Target, a four-helix bundle protein from Flavisolibacter: MPIQPAYKTLDVYYLSKRLVVACYELTHDLPPEEKTNLVQYIRNAGVTVHLNIAQGGFFKKKKKRKQFIKTVKNALVVLDTAVQVLIEVKLVPTEKASELRELASACYTFFDDLKKQK

Starting binder, a nanobody: DVQLVESGGGLVQPGGSLRLSCAASGRIDSSTAFGWFRQAPGKAREFVVAIISLNVTYDAVSLEGRFTISRDNAKNTVYLQINSLRPEDTAVYYCASLKLRPYKSSSDEDNYDYWGQGTLVTVSS

Computed backbone of the complex, before any changes:
């Protein structure tokens, strides 16, 4: 039976879902030797972002959300760093990674601006 | 502040297609999301589709994917493409905008700060 919780209507849920898809798209054509390396790091980070946004959205209390938000931010740093490695070792051109990096930046900015939201 | 002006409404035949435009101006940045809502005669206004970032979009499931939102940042214009029009799609269509916030939804009209005046779409029966 599918869960129908309110977190599936949140904008950050849809944003992070697209981010996960972008992680898979970027890593789809990488050489086989990267399957247990950069592919795994990038895909795991993207999935971690999405899953923790969903978990944080399930709870209404700010205190319970805090750890999930921290995990999201940490995963976004891992993701950005791993994608930069792909670019620097010339496994993907900078332009191919642009959507993923823009999505990651948008996700990070959402949570970095929380102190400005009431 | 954001100003929104819809256009492109009119009378169309069932099965046809229509593209609505929403000219946006004012304080628009990467945290600005846009949505389309519609209000049929005698009914509550309902969510149609939203665009929230970098072509990230979602729609009301009941509309069966017939409604597509897009934006052209160079023209500051948001579009609604309506396909396979049906008589029940007759409504005033509203463009609206909001500032994205964590743990809020662009499908909830109460989260929207700015609204256009609406454009009427009539589908003949």
């Amino acid at each position: 039976m599918p869960i129908q919780p309110a977190y599936k209507t949140l904008d950050v849920y849809y944003l992070s879902k697209r981010l996960v898809v972008a992680c898979y798209e970027l890593t789809h054509d990488l050489p086989p030797e990267e399957k247990t390396n950069l592919v795994q790091y990038i895909r795991n980070a993207g999935v971690t972002v999405h899953l923790n946004i969903a978990q944080g959205g399930f709870f209404k209390k700010k205190k319970k959300r805090k750890q999930f938000i921290k995990t999201v931010k940490n995963a976004l740093v891992v993701l950005d760093t791993a994608v930069q490695v792909l670019i620097e070792v010339k496994l993907v051109p900078t332009e191919k990674a642009s959507e993923l990096r823009e999505l990651a930046s948008a996700c990070y900015t959402f949570f970095d601006d929380l102190k400005k939201q009431k | 502040d954001v100003q929104l002006v819809e256009s492109g409404g009119g009378l169309v035949q069932p099965g046809g297609s229509l593209r609505l435009s929403c000219a946006a101006s004012g304080r628009i940045d990467s945290s600005t999301a846009f949505g389309w809502f519609r209000q049929a005669p005698g009914k509550a206004r309902e969510f149609v589709v939203a665009i929230i970032s970098l072509n990230v979009t979602y729609d009301a499931v009941s509309l069966e994917g017939r409604f597509t939102i897009s934006r052209d940042n160079a023209k500051n214009t948001v579009y609604l493409q309506i396909n396979s029009l049906r008589p029940e799609d007759t409504a005033v269509y509203y463009c609206a905008s909001l500032k994205l916030r964590p743990y809020k939804s662009s499908s909830d009209e109460d989260n929207y700060d700015y609204w256009g005046q609406g454009t009427l779409v009539t589908v003949s029966s």

The site is mostly helical. Target Asp11 takes hydrogen bonds from both the binder's CDR2 and CDR3 loops. CDR2 also covers target Tyr14, Leu15 and Arg18, while CDR3 reaches Phe110 and a pocket around Gly56, Gly57, Ile69 and Phe111. Nanobody numbering is sequential.

All structures and outcomes here come from computation, not experiment. Each round alters the reference, the best binder so far.

## Round 1: I52L and Y103F

When I52L and Y103F enter the binder, predicted affinity rises. In CDR2, Leu52 keeps the contact with target Asp11 and adds Leu15. In CDR3, Phe103 touches the same pocket residues as tyrosine, so the hydroxyl appears dispensable. Binder Arg101 loses target Gln117. The pair becomes the reference, though neither substitution can be credited alone.

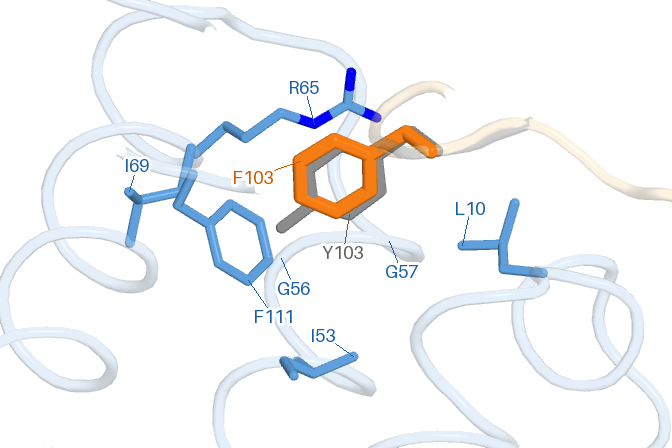
Y103F near target Gly56, Gly57, Ile69 and Phe111, with the old side chain gray, the new one orange and target residues blue. These views use one predicted model apiece and draw its polar contacts as dashes; the text goes by what most predictions agree on, which may be fewer bonds.

## Round 2: S106E

If S106E is applied, predicted binding drops sharply. Binder Ser106, in CDR3, hydrogen-bonds to target Asp11 through both backbone and side chain. The variant has no reliable pose, but glutamate would presumably replace a small donor with a repelling negative charge. Serine stays.

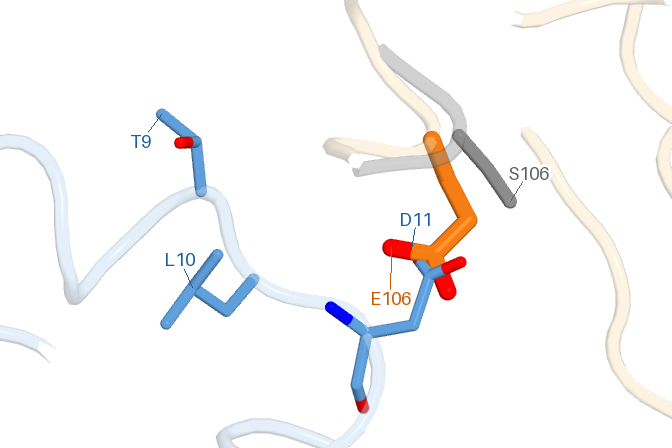
S106E laid onto the earlier design's pose, near target Thr9, Leu10 and Asp11.

## Round 3: S106E and E109K

Swapped into the reference, S106E with E109K severely impairs modelled binding. Binder Glu109 has no consistent target contact, and reversing its charge does not offset glutamate at 106. Again the binder cannot be placed with confidence, and the reference stands.

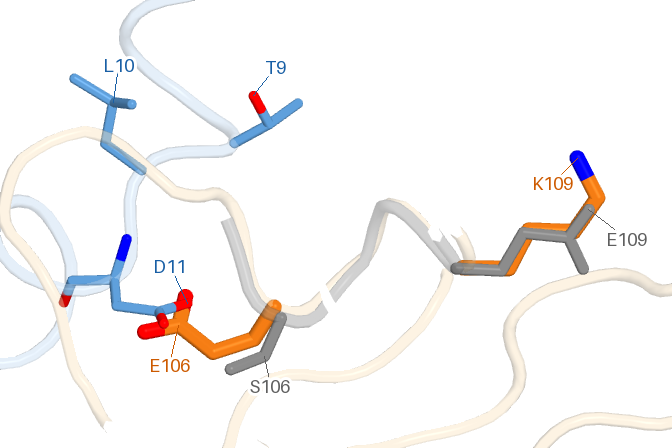
S106E and E109K overlaid on the earlier pose, with target Thr9, Leu10 and Asp11.

## Round 4: V56A and P102L

The predicted effect of V56A with P102L is weaker binding. Binder Val56 covers target Tyr14, Leu15 and Arg18, whereas alanine reaches only Arg18. Leu102 adds target Val12 and Phe58 to proline's partners, Phe110 and Leu114, but binder Leu54 leaves target Glu102 and Leu103. Lost CDR2 packing may outweigh the gains. Neither substitution is kept.

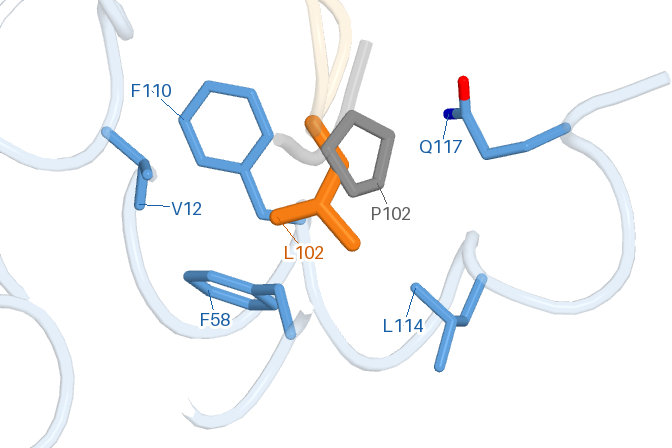
P102L among target Val12, Phe58, Phe110 and Leu114.

## Round 5: F103G

After F103G, the modelled interface is about as stable as before. Glycine gives up the ring's pocket contacts and only grazes target Leu10 and Phe58, while binder Pro102 gains target Phe58. The contacts do not explain why so large a deletion costs so little. Phe103 remains.

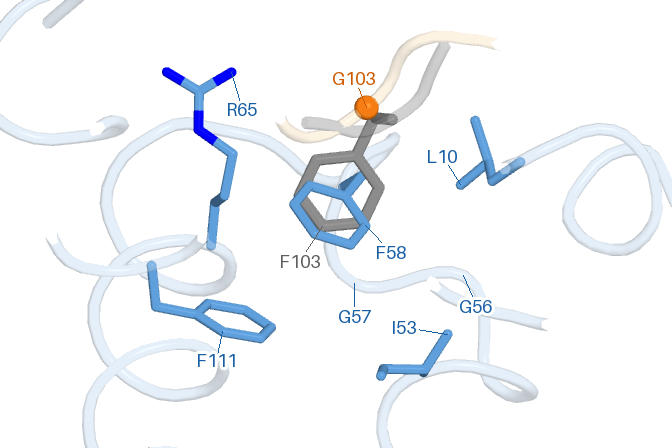
F103G beside target Leu10, Gly56, Gly57, Phe58 and Phe111.

## Round 6: Y58F

Swapping in Y58F is expected to leave a roughly equal binder. This CDR2 residue loses its hydrogen bonds to target Asp11 and the Thr9 backbone but still rests against Tyr14. The ring therefore seems to matter more than the hydroxyl. The reference keeps tyrosine.

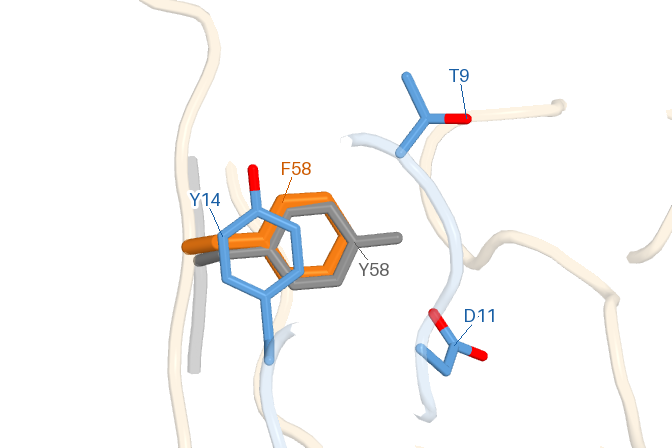
Y58F with target Thr9, Asp11 and Tyr14.

## Round 7: V56P and S105Y

With V56P and S105Y in the binder, predicted affinity falls. The pose shifts, and Pro56 holds none of valine's target contacts. In CDR3, Tyr105 trades serine's hydrogen bond to the target Thr9 backbone for one to the Ala6 backbone. Binder Leu52 loses target Leu15, and Leu54 loses Glu102 and Leu103. As in round 4, disturbed CDR2 packing is a plausible cause. Both substitutions are dropped.

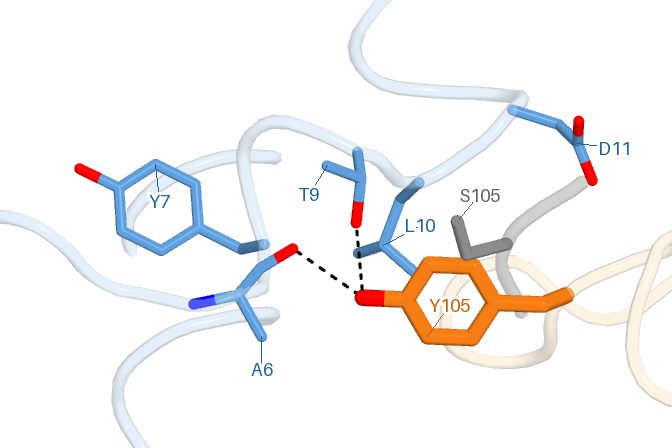
S105Y alongside target Ala6, Thr9 and Leu10.

## Round 8: P102G and F103W

If P102G and F103W are applied, binding is predicted to go up. Glycine gives up proline's packing on target Phe110 and Leu114 but forms a backbone-to-backbone hydrogen bond with Phe110. The larger Trp103 retains most pocket contacts and adds target Val12 and Ile53. A more flexible backbone may help seat the indole, though the two effects cannot be separated. This is the new reference.

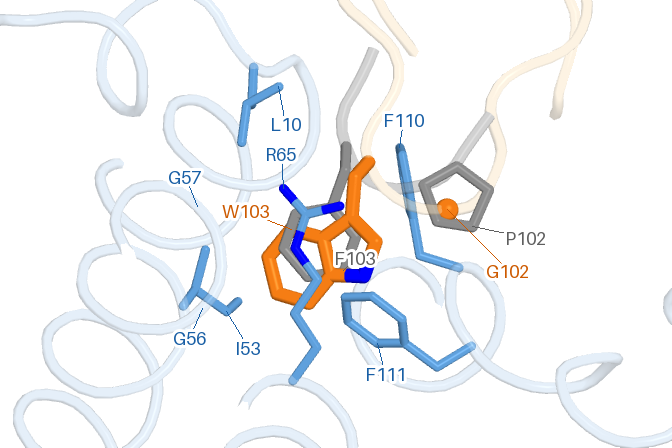
F103W and P102G with target Ile53, Gly56, Gly57, Phe110 and Phe111.

## Round 9: L100Y and G102K

Introduced together, L100Y and G102K greatly weaken computed binding. In CDR3, Leu100 touches target Asp11 and Phe110, but tyrosine keeps only Asp11. Lys102 loses glycine's backbone hydrogen bond and merely brushes target Phe110 and Leu114, while binder Trp103 loses target Ile53. The added bulk may unseat the loop. The reference is unchanged.

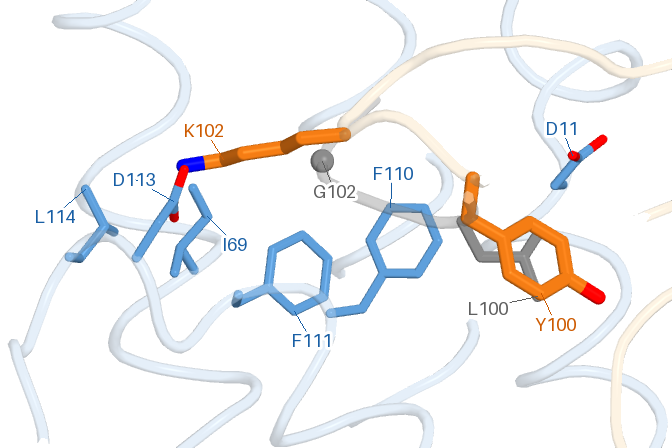
G102K and L100Y near target Asp11, Phe110 and Leu114.

## Round 10: L52I

The expected effect of L52I is weaker binding. Isoleucine still touches target Asp11 and Leu15, but binder Leu54 loses target Glu102 and Leu103, and binder Tyr58 loses its bond to the target Thr9 backbone. Branching closer to the main chain may displace these CDR2 neighbors. Leucine stays, and this reversal suggests that it helped in round 1.

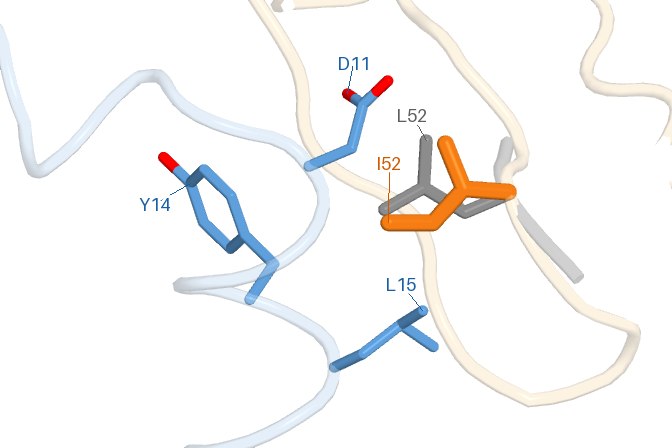
L52I against target Asp11, Tyr14 and Leu15.

## Round 11: W103G and K104R

After W103G and K104R, the interface is predicted to be far less stable. Gly103 vacates the pocket, and Arg104 loses lysine's backbone hydrogen bond with target Asp11. Binder Gly102 also loses its bond to target Phe110. Since glycine at 103 is tolerated beside Pro102 in round 5, the cause may be two consecutive glycines loosening the loop, the arginine, or losing the larger ring. Neither substitution is retained.

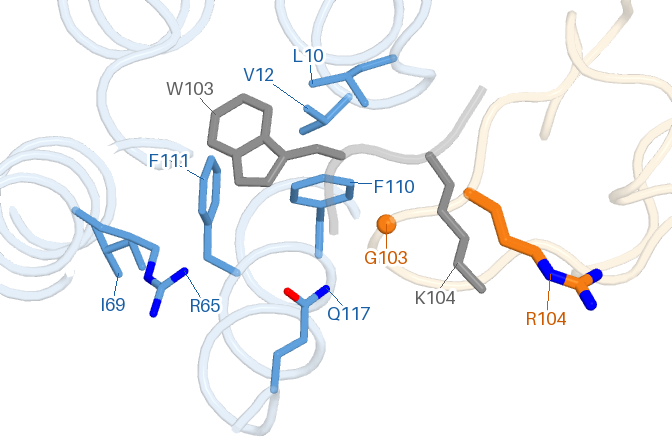
W103G and K104R with target Val12, Ile69, Phe110 and Phe111.

## Round 12: L100F and S105F

Swapping in L100F and S105F is expected to leave a much weaker binder. No trustworthy pose emerges. Phenylalanine at 105 cannot supply serine's hydroxyl for the target Thr9 backbone, and a ring at 100 may crowd the space by target Asp11 and Phe110. The reference stands.

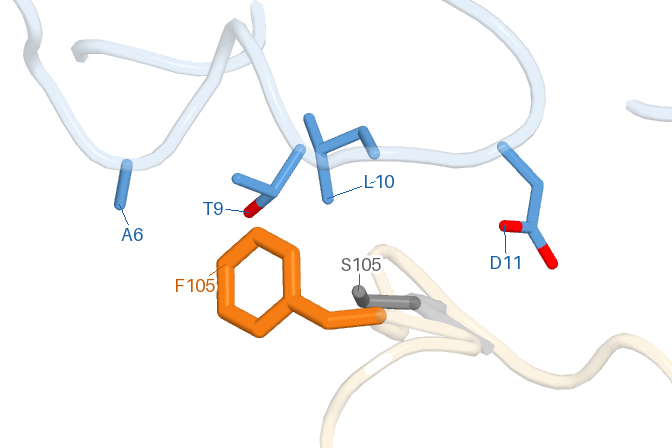
S105F near target Ala6, Thr9, Leu10 and Asp11.

## Round 13: S53F and Y58W

When S53F and Y58W go into the binder, predicted affinity holds. In CDR2, Phe53 packs against target Leu15, Ala106 and Phe110, where serine made only glancing contact. Trp58 keeps target Tyr14 and a hydrogen bond to Asp11, but packs against Thr9 instead of bonding to its backbone. The extra contact brings no clear benefit, and the pair is not adopted.

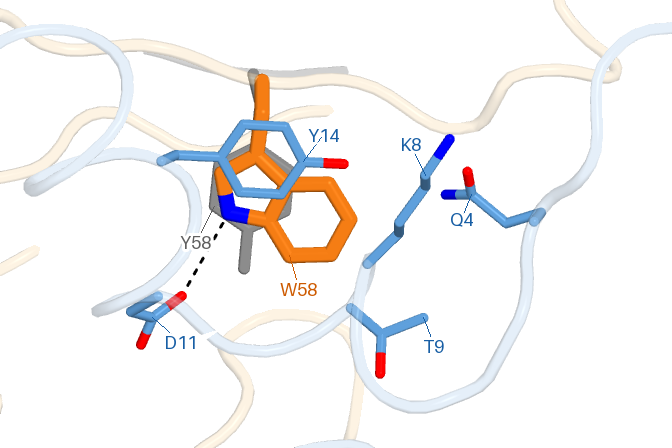
Y58W beside target Thr9, Asp11 and Tyr14.

## Round 14: L100F and S105N

If L100F and S105N are applied, modelled binding goes down steeply. Phe100 adds target Leu15 to leucine's contacts, but Asn105 lacks serine's hydrogen bond to the target Thr9 backbone. Binder Gly102 also loses its bond to target Phe110. Extra packing apparently cannot replace these anchors, and both substitutions are discarded.

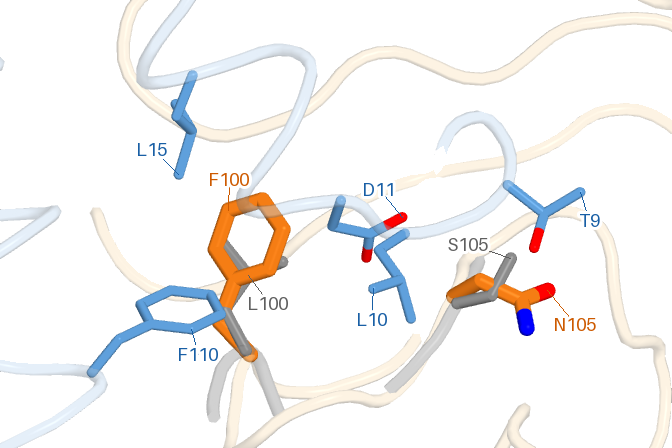
L100F and S105N with target Thr9, Asp11, Leu15 and Phe110.

## Round 15: S106E

Placed in the current reference, S106E severely impairs predicted binding. Once more there is no dependable pose. The changes at binder positions 102 and 103 have apparently not made glutamate any more acceptable beside target Asp11. Ser106 stays.

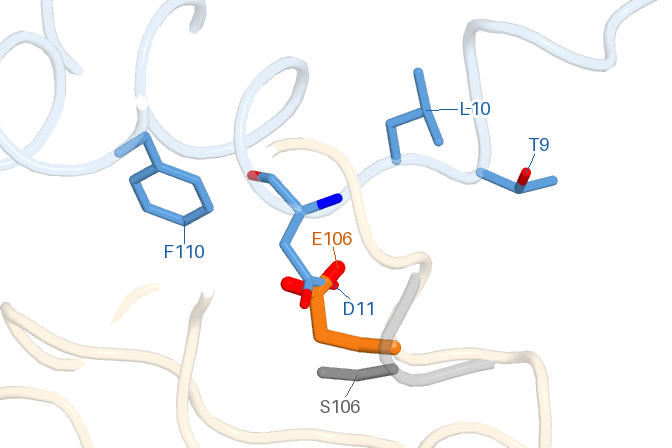
S106E superimposed on the earlier pose, near target Thr9, Asp11 and Phe110.

## Round 16: L100P

The predicted effect of L100P is stronger binding. Proline touches target Asp11 and Phe110 just as leucine does, so the contacts do not explain the gain. Its compact ring restricts the backbone and may hold CDR3 nearer its bound shape. The substitution is kept.

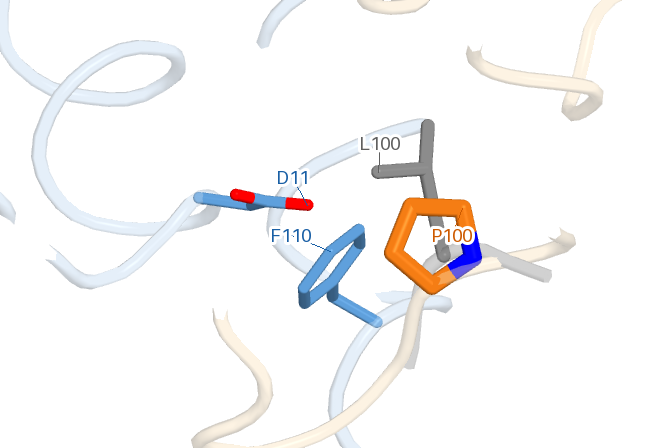
L100P next to target Asp11 and Phe110.

## What the target favors

The best design carries I52L, L100P, P102G and Y103W, and is predicted to bind far better than the start, with a confidently modelled interface.

Final sequence: DVQLVESGGGLVQPGGSLRLSCAASGRIDSSTAFGWFRQAPGKAREFVVAILSLNVTYDAVSLEGRFTISRDNAKNTVYLQINSLRPEDTAVYYCASLKPRGWKSSSDEDNYDYWGQGTLVTVSS

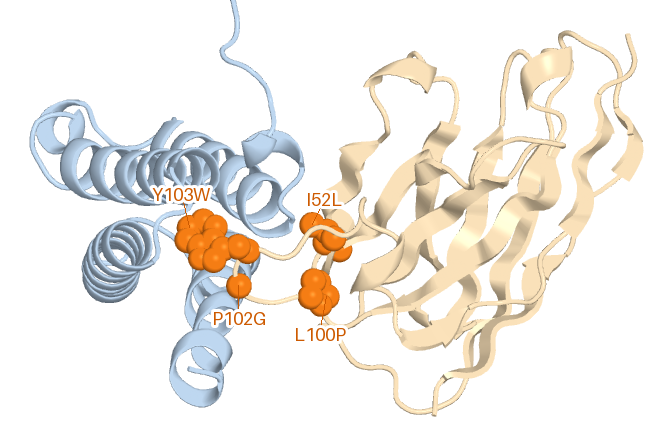
The final complex, with the target pale blue, the binder pale orange and side chains that differ from the start as orange spheres.

The predictions favor a CDR3 anchored by hydrogen bonds: the Gly102 and Lys104 backbones to target Phe110 and Asp11, and the small Ser105 and Ser106 to target Thr9 and Asp11. They also favor compact proline at binder position 100 and, paired with Gly102, tryptophan in the pocket at 103. In the final model, binder Arg101 adds a salt bridge to target Asp113.

In CDR2, the predictions favor aliphatic packing, with Leu52 and Val56 on target Leu15, and Leu54 on target Glu102 and Leu103. Binder position 58 accepts each aromatic ring tried against target Tyr14.

The predictions argue most clearly against glutamate at binder position 106, followed by isoleucine at 52. Aromatics at 100, larger residues at 105 and replacements for Val56 also accompany weaker predicted binding, though each is tested only in combination.